The target is the Rha family transcriptional regulator from Mannheimia granulomatis.

Target sequence: MHTKLIQLIHIGKEQLGMDEETYRSLLRQQFGKSSSKELKENELRQLIATLQQKGAKIRLPQMRTTLTPLQRKLWAVWKSTADEATNNALNAYVVRMGIDMRWNQLNNQQATFVLETLKQWQRRLGDKYE

Starting minibinder sequence: MSEEKIKEFEERFEGMKQAIENHPEQYSSMSPEEARKWRGIYRDQYEVYREFIEKLGKSTERIDELYEELMEKLEEAQ

All structures here came from modelling, and every effect on binding was predicted from those models, not measured.

The first design changed the binder's Ala19, in helix 1, to Ile, and the modelled interface deteriorated. Alanine had rested against the target's Val95. Isoleucine kept that contact and reached Asp100, while elsewhere the binder gained contacts with Arg96 and Trp121 but lost one with Gln109. A bulky nonpolar group may have been a poor neighbour for the aspartate. The starting design remained the reference.

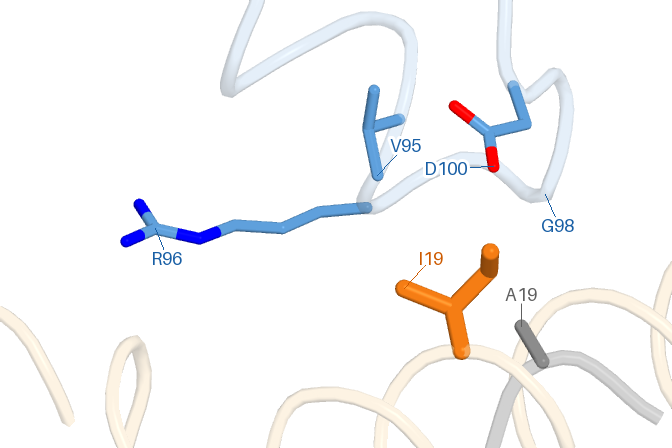
Ala19 to Ile near the target's Val95 and Asp100, with the old side chain gray, the new one orange and target residues blue. These views use one predicted model apiece and draw its polar contacts as dashes; some don't hold up in repeat predictions, and the text doesn't count them.

Mutating Glu8 to His, also in the binder's helix 1, left the modelled interface about the same. Both side chains lay against the target's Gln109, and histidine added a hydrogen bond to it. The extra bond brought no evident benefit, and Glu8 stayed.

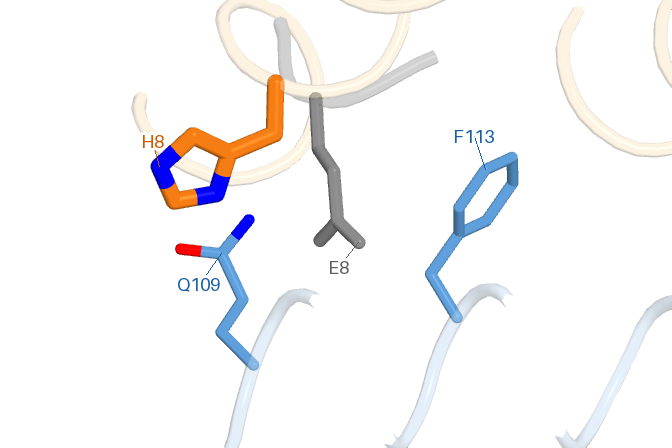
Glu8 to His beside the target's Gln109 and Phe113.

With Gln45 changed to Asn in the binder's helix 3, the modelled interface held steady. Glutamine had contacted the target's Met97 and Thr117 and hydrogen-bonded to Gln120, whereas the shorter asparagine only grazed them. New contacts from the binder's Arg12 to Ile99 and Tyr49 to Phe113 may have offset the loss. The mutation was not kept.

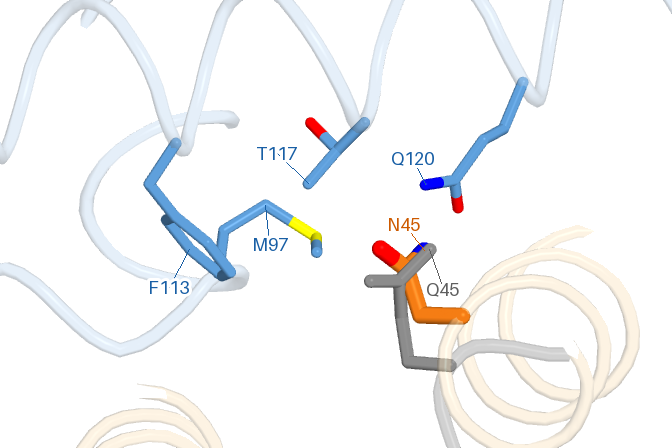
Gln45 to Asn with the target's Met97, Phe113, Thr117 and Gln120.

When the binder's Met16, in helix 1, became Glu, the modelled interface deteriorated sharply. Methionine had nestled against the target's Met97, and with glutamate the binder could no longer be placed reliably. Putting a charge into this nonpolar contact was the likely cost, and the mutation was discarded.

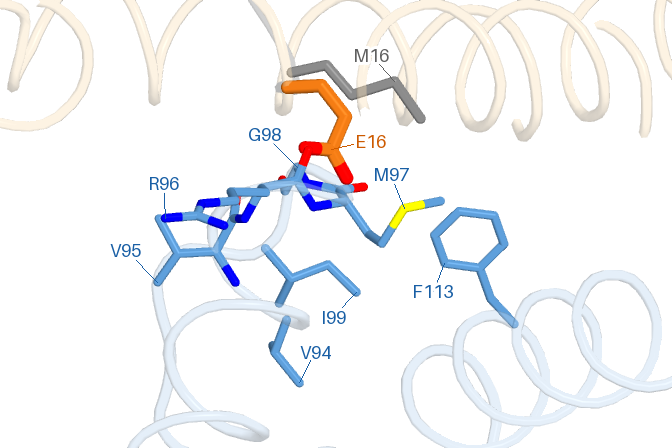
Met16 to Glu, overlaid on the earlier pose, near the target's Val94 to Ile99 stretch and Phe113.

Changing Lys37 to Arg in the binder's helix 3 made little difference to the modelled interface. Each lay against the target's Trp121, suggesting that either long, positively charged side chain could cover the indole ring. The reference kept its lysine.

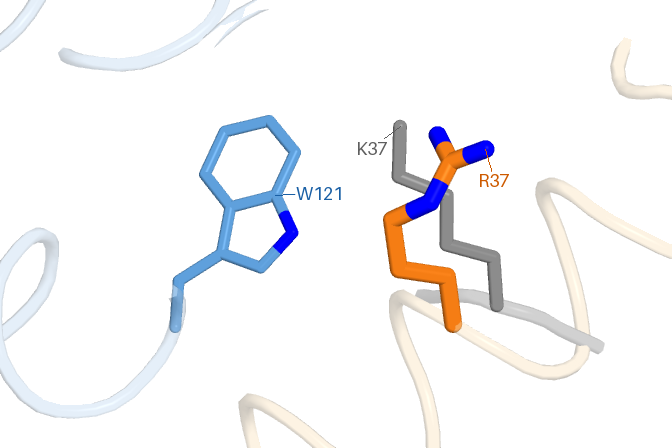
Lys37 to Arg beside the target's Trp121.

The next design took Leu74 to Phe in the binder's helix 4, and the modelled interface improved. Neither residue had a lasting contact with the target, but the binder's Arg12 now met the target's Ile99, and its Ile41 met Trp121. The effect was presumably indirect, perhaps through the way the binder's helices fitted together. This design became the reference.

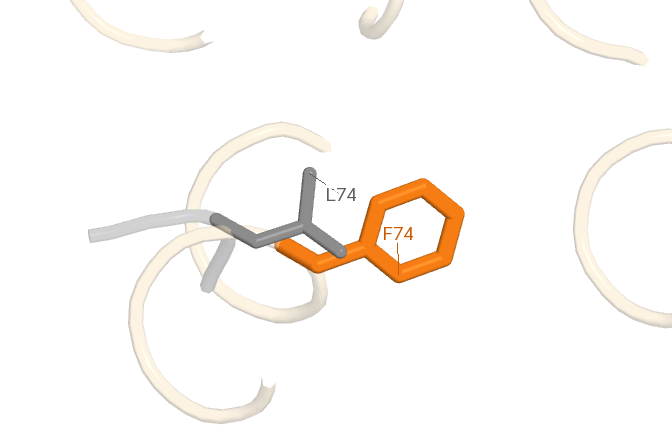
Leu74 to Phe, with no target residue near enough to be drawn.

Replacing Gln26 with Ala in the binder's helix 2 made the modelled interface deteriorate. Glutamine had hydrogen-bonded to the target's Arg96, while alanine did so through its backbone alone. The neutral side-chain amide, a good acceptor for arginine, seemed to supply something the backbone could not, so Gln26 was retained.

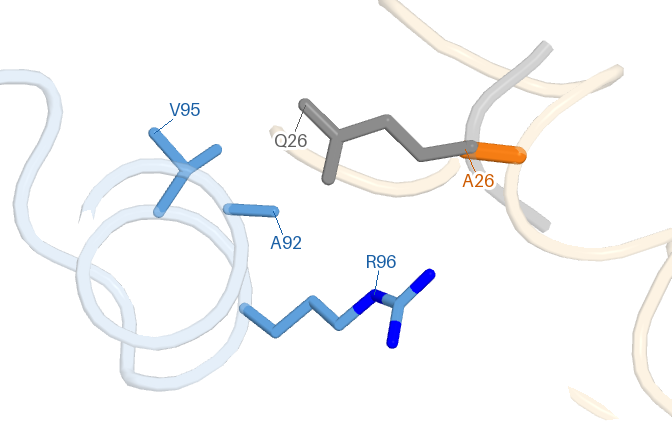
Gln26 to Ala with the target's Ala92, Val95 and Arg96.

At the neighbouring binder position, Tyr27 to Ile caused the modelled interface to deteriorate. Tyrosine had lain against the target's Arg96, but isoleucine held no consistent contact, and the binder's Lys37 also came away from Trp121. A short, branched side chain probably lacked the reach and flat face of the ring. The reference was unchanged.

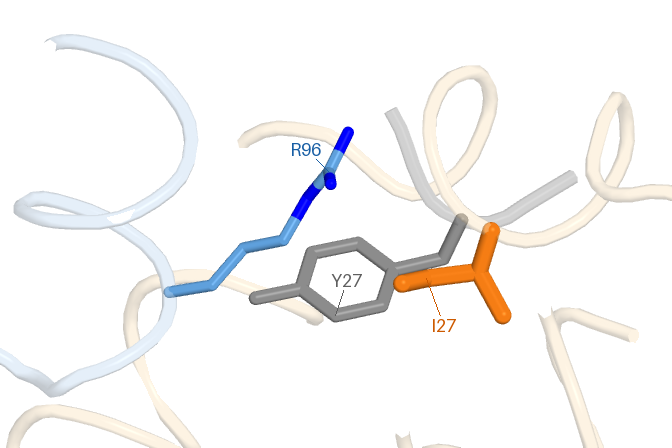
Tyr27 to Ile beside the target's Arg96.

Gly15 to Asn, in the binder's helix 1, improved the modelled interface. Glycine had only brushed the target's loop residue Gly98, and asparagine settled against it. Because Gly98 has no side chain, it plausibly left room for a small polar group to approach the backbone. The gain came even though the binder's Arg12 lost Ile99 and its Ile41 and Gln45 lost Met97. Asn15 joined Phe74 in the reference.

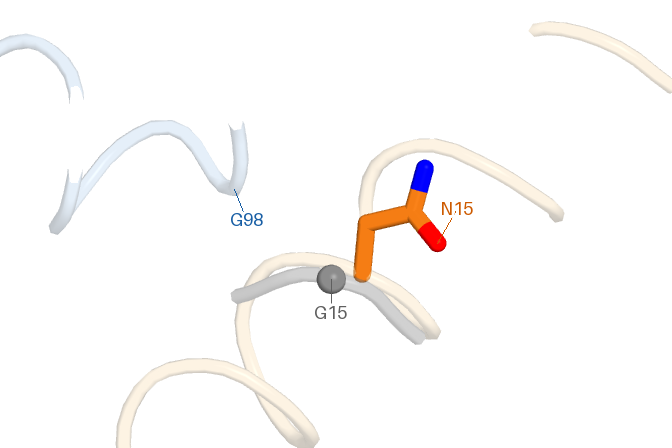
Gly15 to Asn beside the target's Gly98.

Exchanging the binder's Tyr27 for Phe left the modelled interface essentially unchanged. The ring still rested on the target's Arg96, and the backbone of the binder's Gln26 gained a hydrogen bond to that arginine. Taken with the isoleucine result, this suggested that the aromatic ring mattered and the hydroxyl was dispensable. Tyrosine stayed in place.

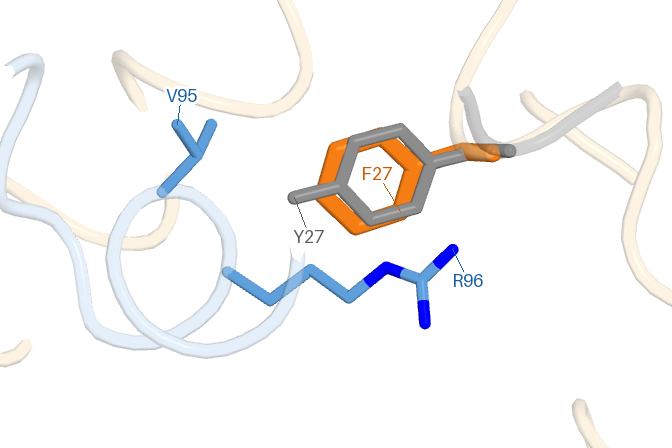
Tyr27 to Phe with the target's Val95 and Arg96.

After Trp38 in the binder's helix 3 was mutated to Glu, the modelled interface deteriorated severely. Tryptophan had spanned the target's Tyr93, Arg96 and Met97, and the variant had no dependable bound position. Glutamate could in principle pair with the arginine, but it evidently could not stand in for the broad indole surface. The mutation was dropped.

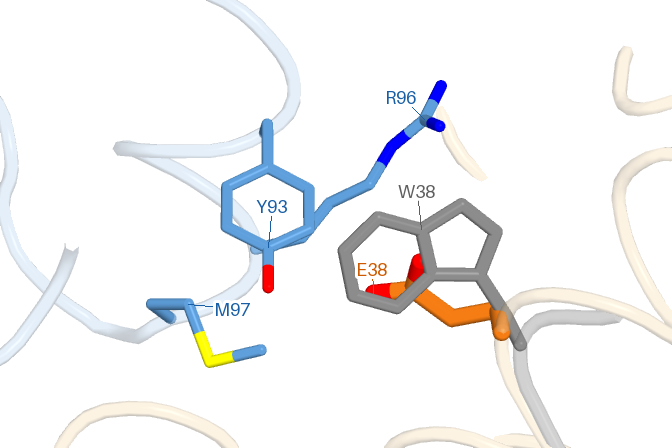
Trp38 to Glu, overlaid on the earlier pose, with the target's Tyr93, Arg96 and Met97.

Further along the binder's helix 3, Gly40 was changed to Gln, and the modelled interface improved. Glycine had made no persistent contact, whereas glutamine reached the target's Trp121 and Arg124. The binder's Gln26 also came to rest against Arg96. A long, neutral side chain probably filled unused space without repelling the arginine, and glutamine also favours a helix more than glycine does. The reference now carried Asn15, Gln40 and Phe74.

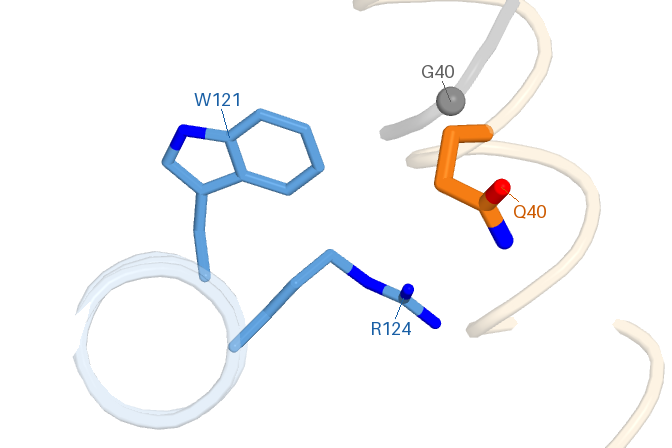
Gly40 to Gln with the target's Trp121 and Arg124.

Tyr27 to Phe was tried again on this updated binder, and the modelled interface stayed much as it was. Either ring covered the target's Arg96, again implying little role for the hydroxyl. The mutation was not carried forward.

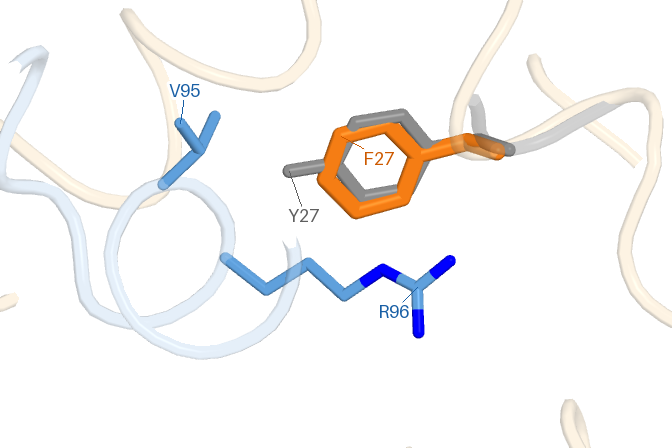
Tyr27 to Phe in the updated binder, near the target's Val95 and Arg96.

The modelled interface deteriorated when the binder's Met16 was replaced by Ile. Isoleucine still touched the target's Met97, but the binder's Gln26 no longer lay against Arg96 and its Gln45 lost the hydrogen bond to Gln120. This was milder than the glutamate result, which suggested that the site needed a nonpolar residue and preferred a flexible, unbranched one. Met16 was kept.

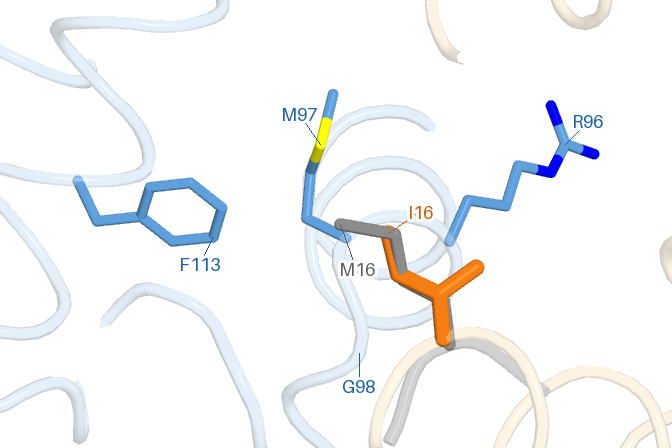
Met16 to Ile with the target's Arg96, Met97, Gly98 and Phe113.

With Tyr49 mutated to Leu in the binder's helix 3, the modelled interface deteriorated markedly. Tyrosine had only skimmed the target's Phe113, and leucine had no stable contact. Elsewhere the binder's Phe9 met Phe113, Asn15 hydrogen-bonded to the Gly98 backbone and Gln45 regained Met97, while His23 lost a hydrogen bond to Asp100 and Gln26 left Ala92. So faint a direct contact did not explain the size of the drop, though tyrosine may have helped hold the binder in position. It stayed in the reference.

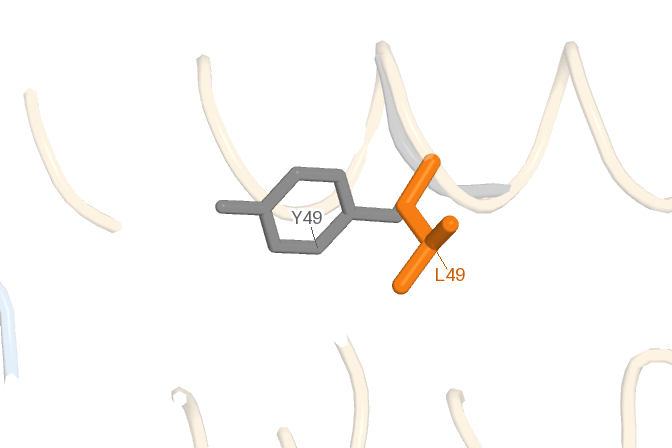
Tyr49 to Leu, with the old binder overlaid on the new pose and no target residue near enough to be drawn.

A design with Tyr42 changed to Trp, in the binder's helix 3, saw the modelled interface deteriorate. Both side chains hydrogen-bonded to the backbone of the target's Arg96, so the contacts gave no clear cause. The larger ring may have fitted less well, and it was not adopted.

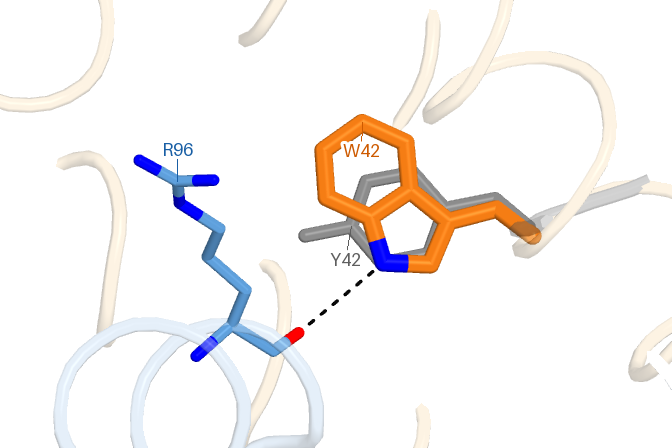
Tyr42 to Trp beside the target's Arg96.

Gln26 to Arg in the binder made the modelled interface deteriorate greatly. In the reference, glutamine lay against the target's Ala92 and Arg96 and hydrogen-bonded to the latter. Arginine made only glancing contact with Val95 and Arg96. The binder's Ala19 and His23 also left Val95, and His23 lost its bond to Asp100. Repulsion between the arginines may have loosened the whole patch, which would explain why this was worse than alanine. The mutation was set aside.

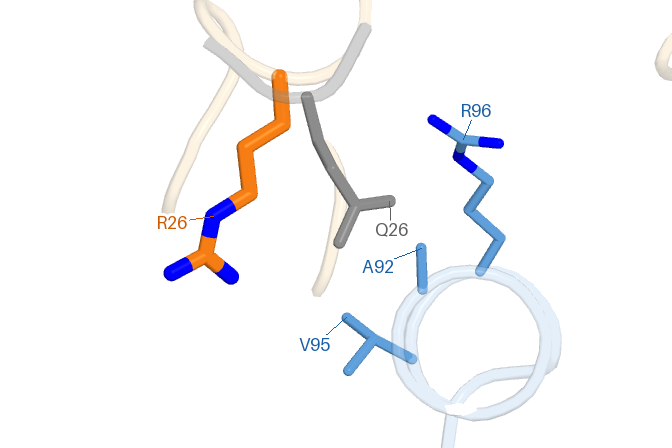
Gln26 to Arg with the target's Ala92, Val95 and Arg96.

Substituting Tyr for His23, in the loop after the binder's helix 1, had no appreciable effect on the modelled interface. Both residues touched the target's Val95 and hydrogen-bonded to Asp100. Tyrosine also rested against Asp100, and the binder's Gln45 regained Met97. Either ring with a hydrogen-bond donor seemed adequate, and His23 remained.

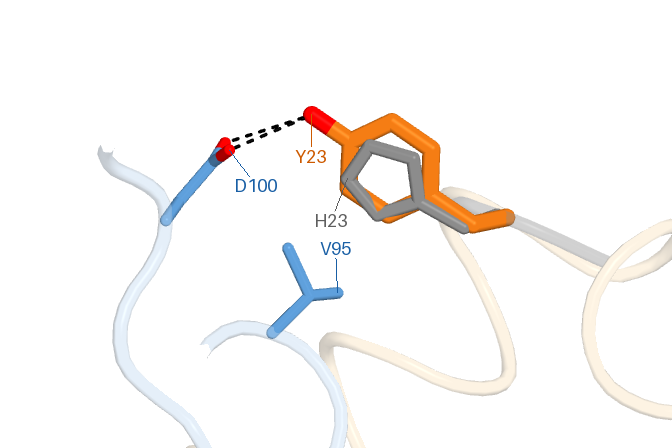
His23 to Tyr with the target's Val95 and Asp100.

When the binder's Tyr42 was changed to Lys, the modelled interface deteriorated drastically. Tyrosine had hydrogen-bonded to the backbone of the target's Arg96, and the lysine variant yielded no trustworthy bound arrangement. Lysine can donate hydrogen bonds too, but it is flexible and brought a positive charge near the arginine. Together with the tryptophan result, this suggested a need for a rigid donor of tyrosine's size. The reference stood.

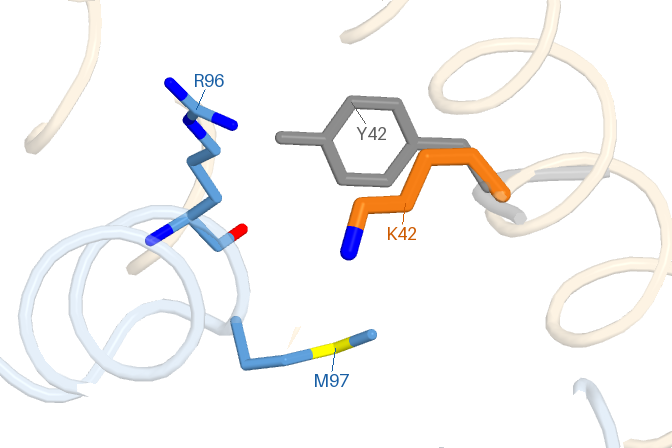
Tyr42 to Lys, overlaid on the earlier pose, with the target's Arg96 and Met97.

The best design overall combined Leu74 to Phe, Gly15 to Asn and Gly40 to Gln. Its modelled interface was confidently predicted and had improved greatly over the start.

Final minibinder sequence: MSEEKIKEFEERFENMKQAIENHPEQYSSMSPEEARKWRQIYRDQYEVYREFIEKLGKSTERIDELYEELMEKFEEAQ

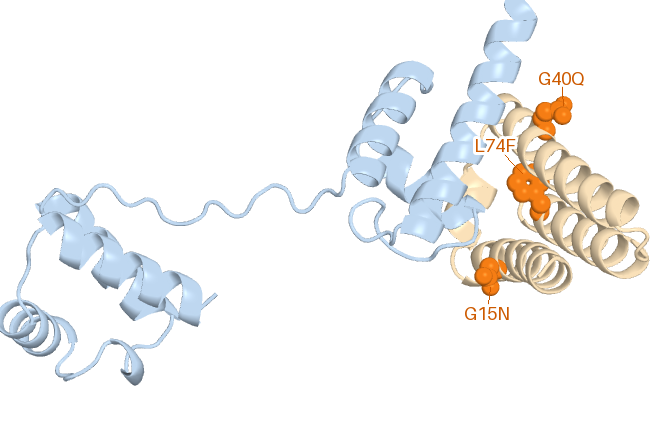
The whole final complex, with the target pale blue, the binder pale orange and the side chains that differ from the start as orange spheres.

The predictions favoured a binder built around the target's Arg96 and Met97. On the binder, that meant the broad ring of Trp38, a flexible nonpolar Met16, Tyr42 bonding to the Arg96 backbone, an aromatic Tyr or Phe at 27 and a neutral hydrogen-bond acceptor such as Gln26. The binder's Glu34 and Asp44 formed salt bridges with the target's Arg96 and Arg124, though neither was varied.

Around that centre, the predictions favoured replacing binder glycines with neutral amides where the target left room: Asn15 against Gly98, and Gln40 against Trp121 and Arg124. They also preferred a small Ala19 beside the target's Val95, and kept Tyr49 and Phe74 valuable despite little or no direct contact. Binder positions 8, 23, 37 and 45 tolerated the substitutions tried. The changes predicted to do most harm were a negative charge at 16 or 38, a positive charge at 26 or 42 near the target's Arg96, and the loss of the ring at 49.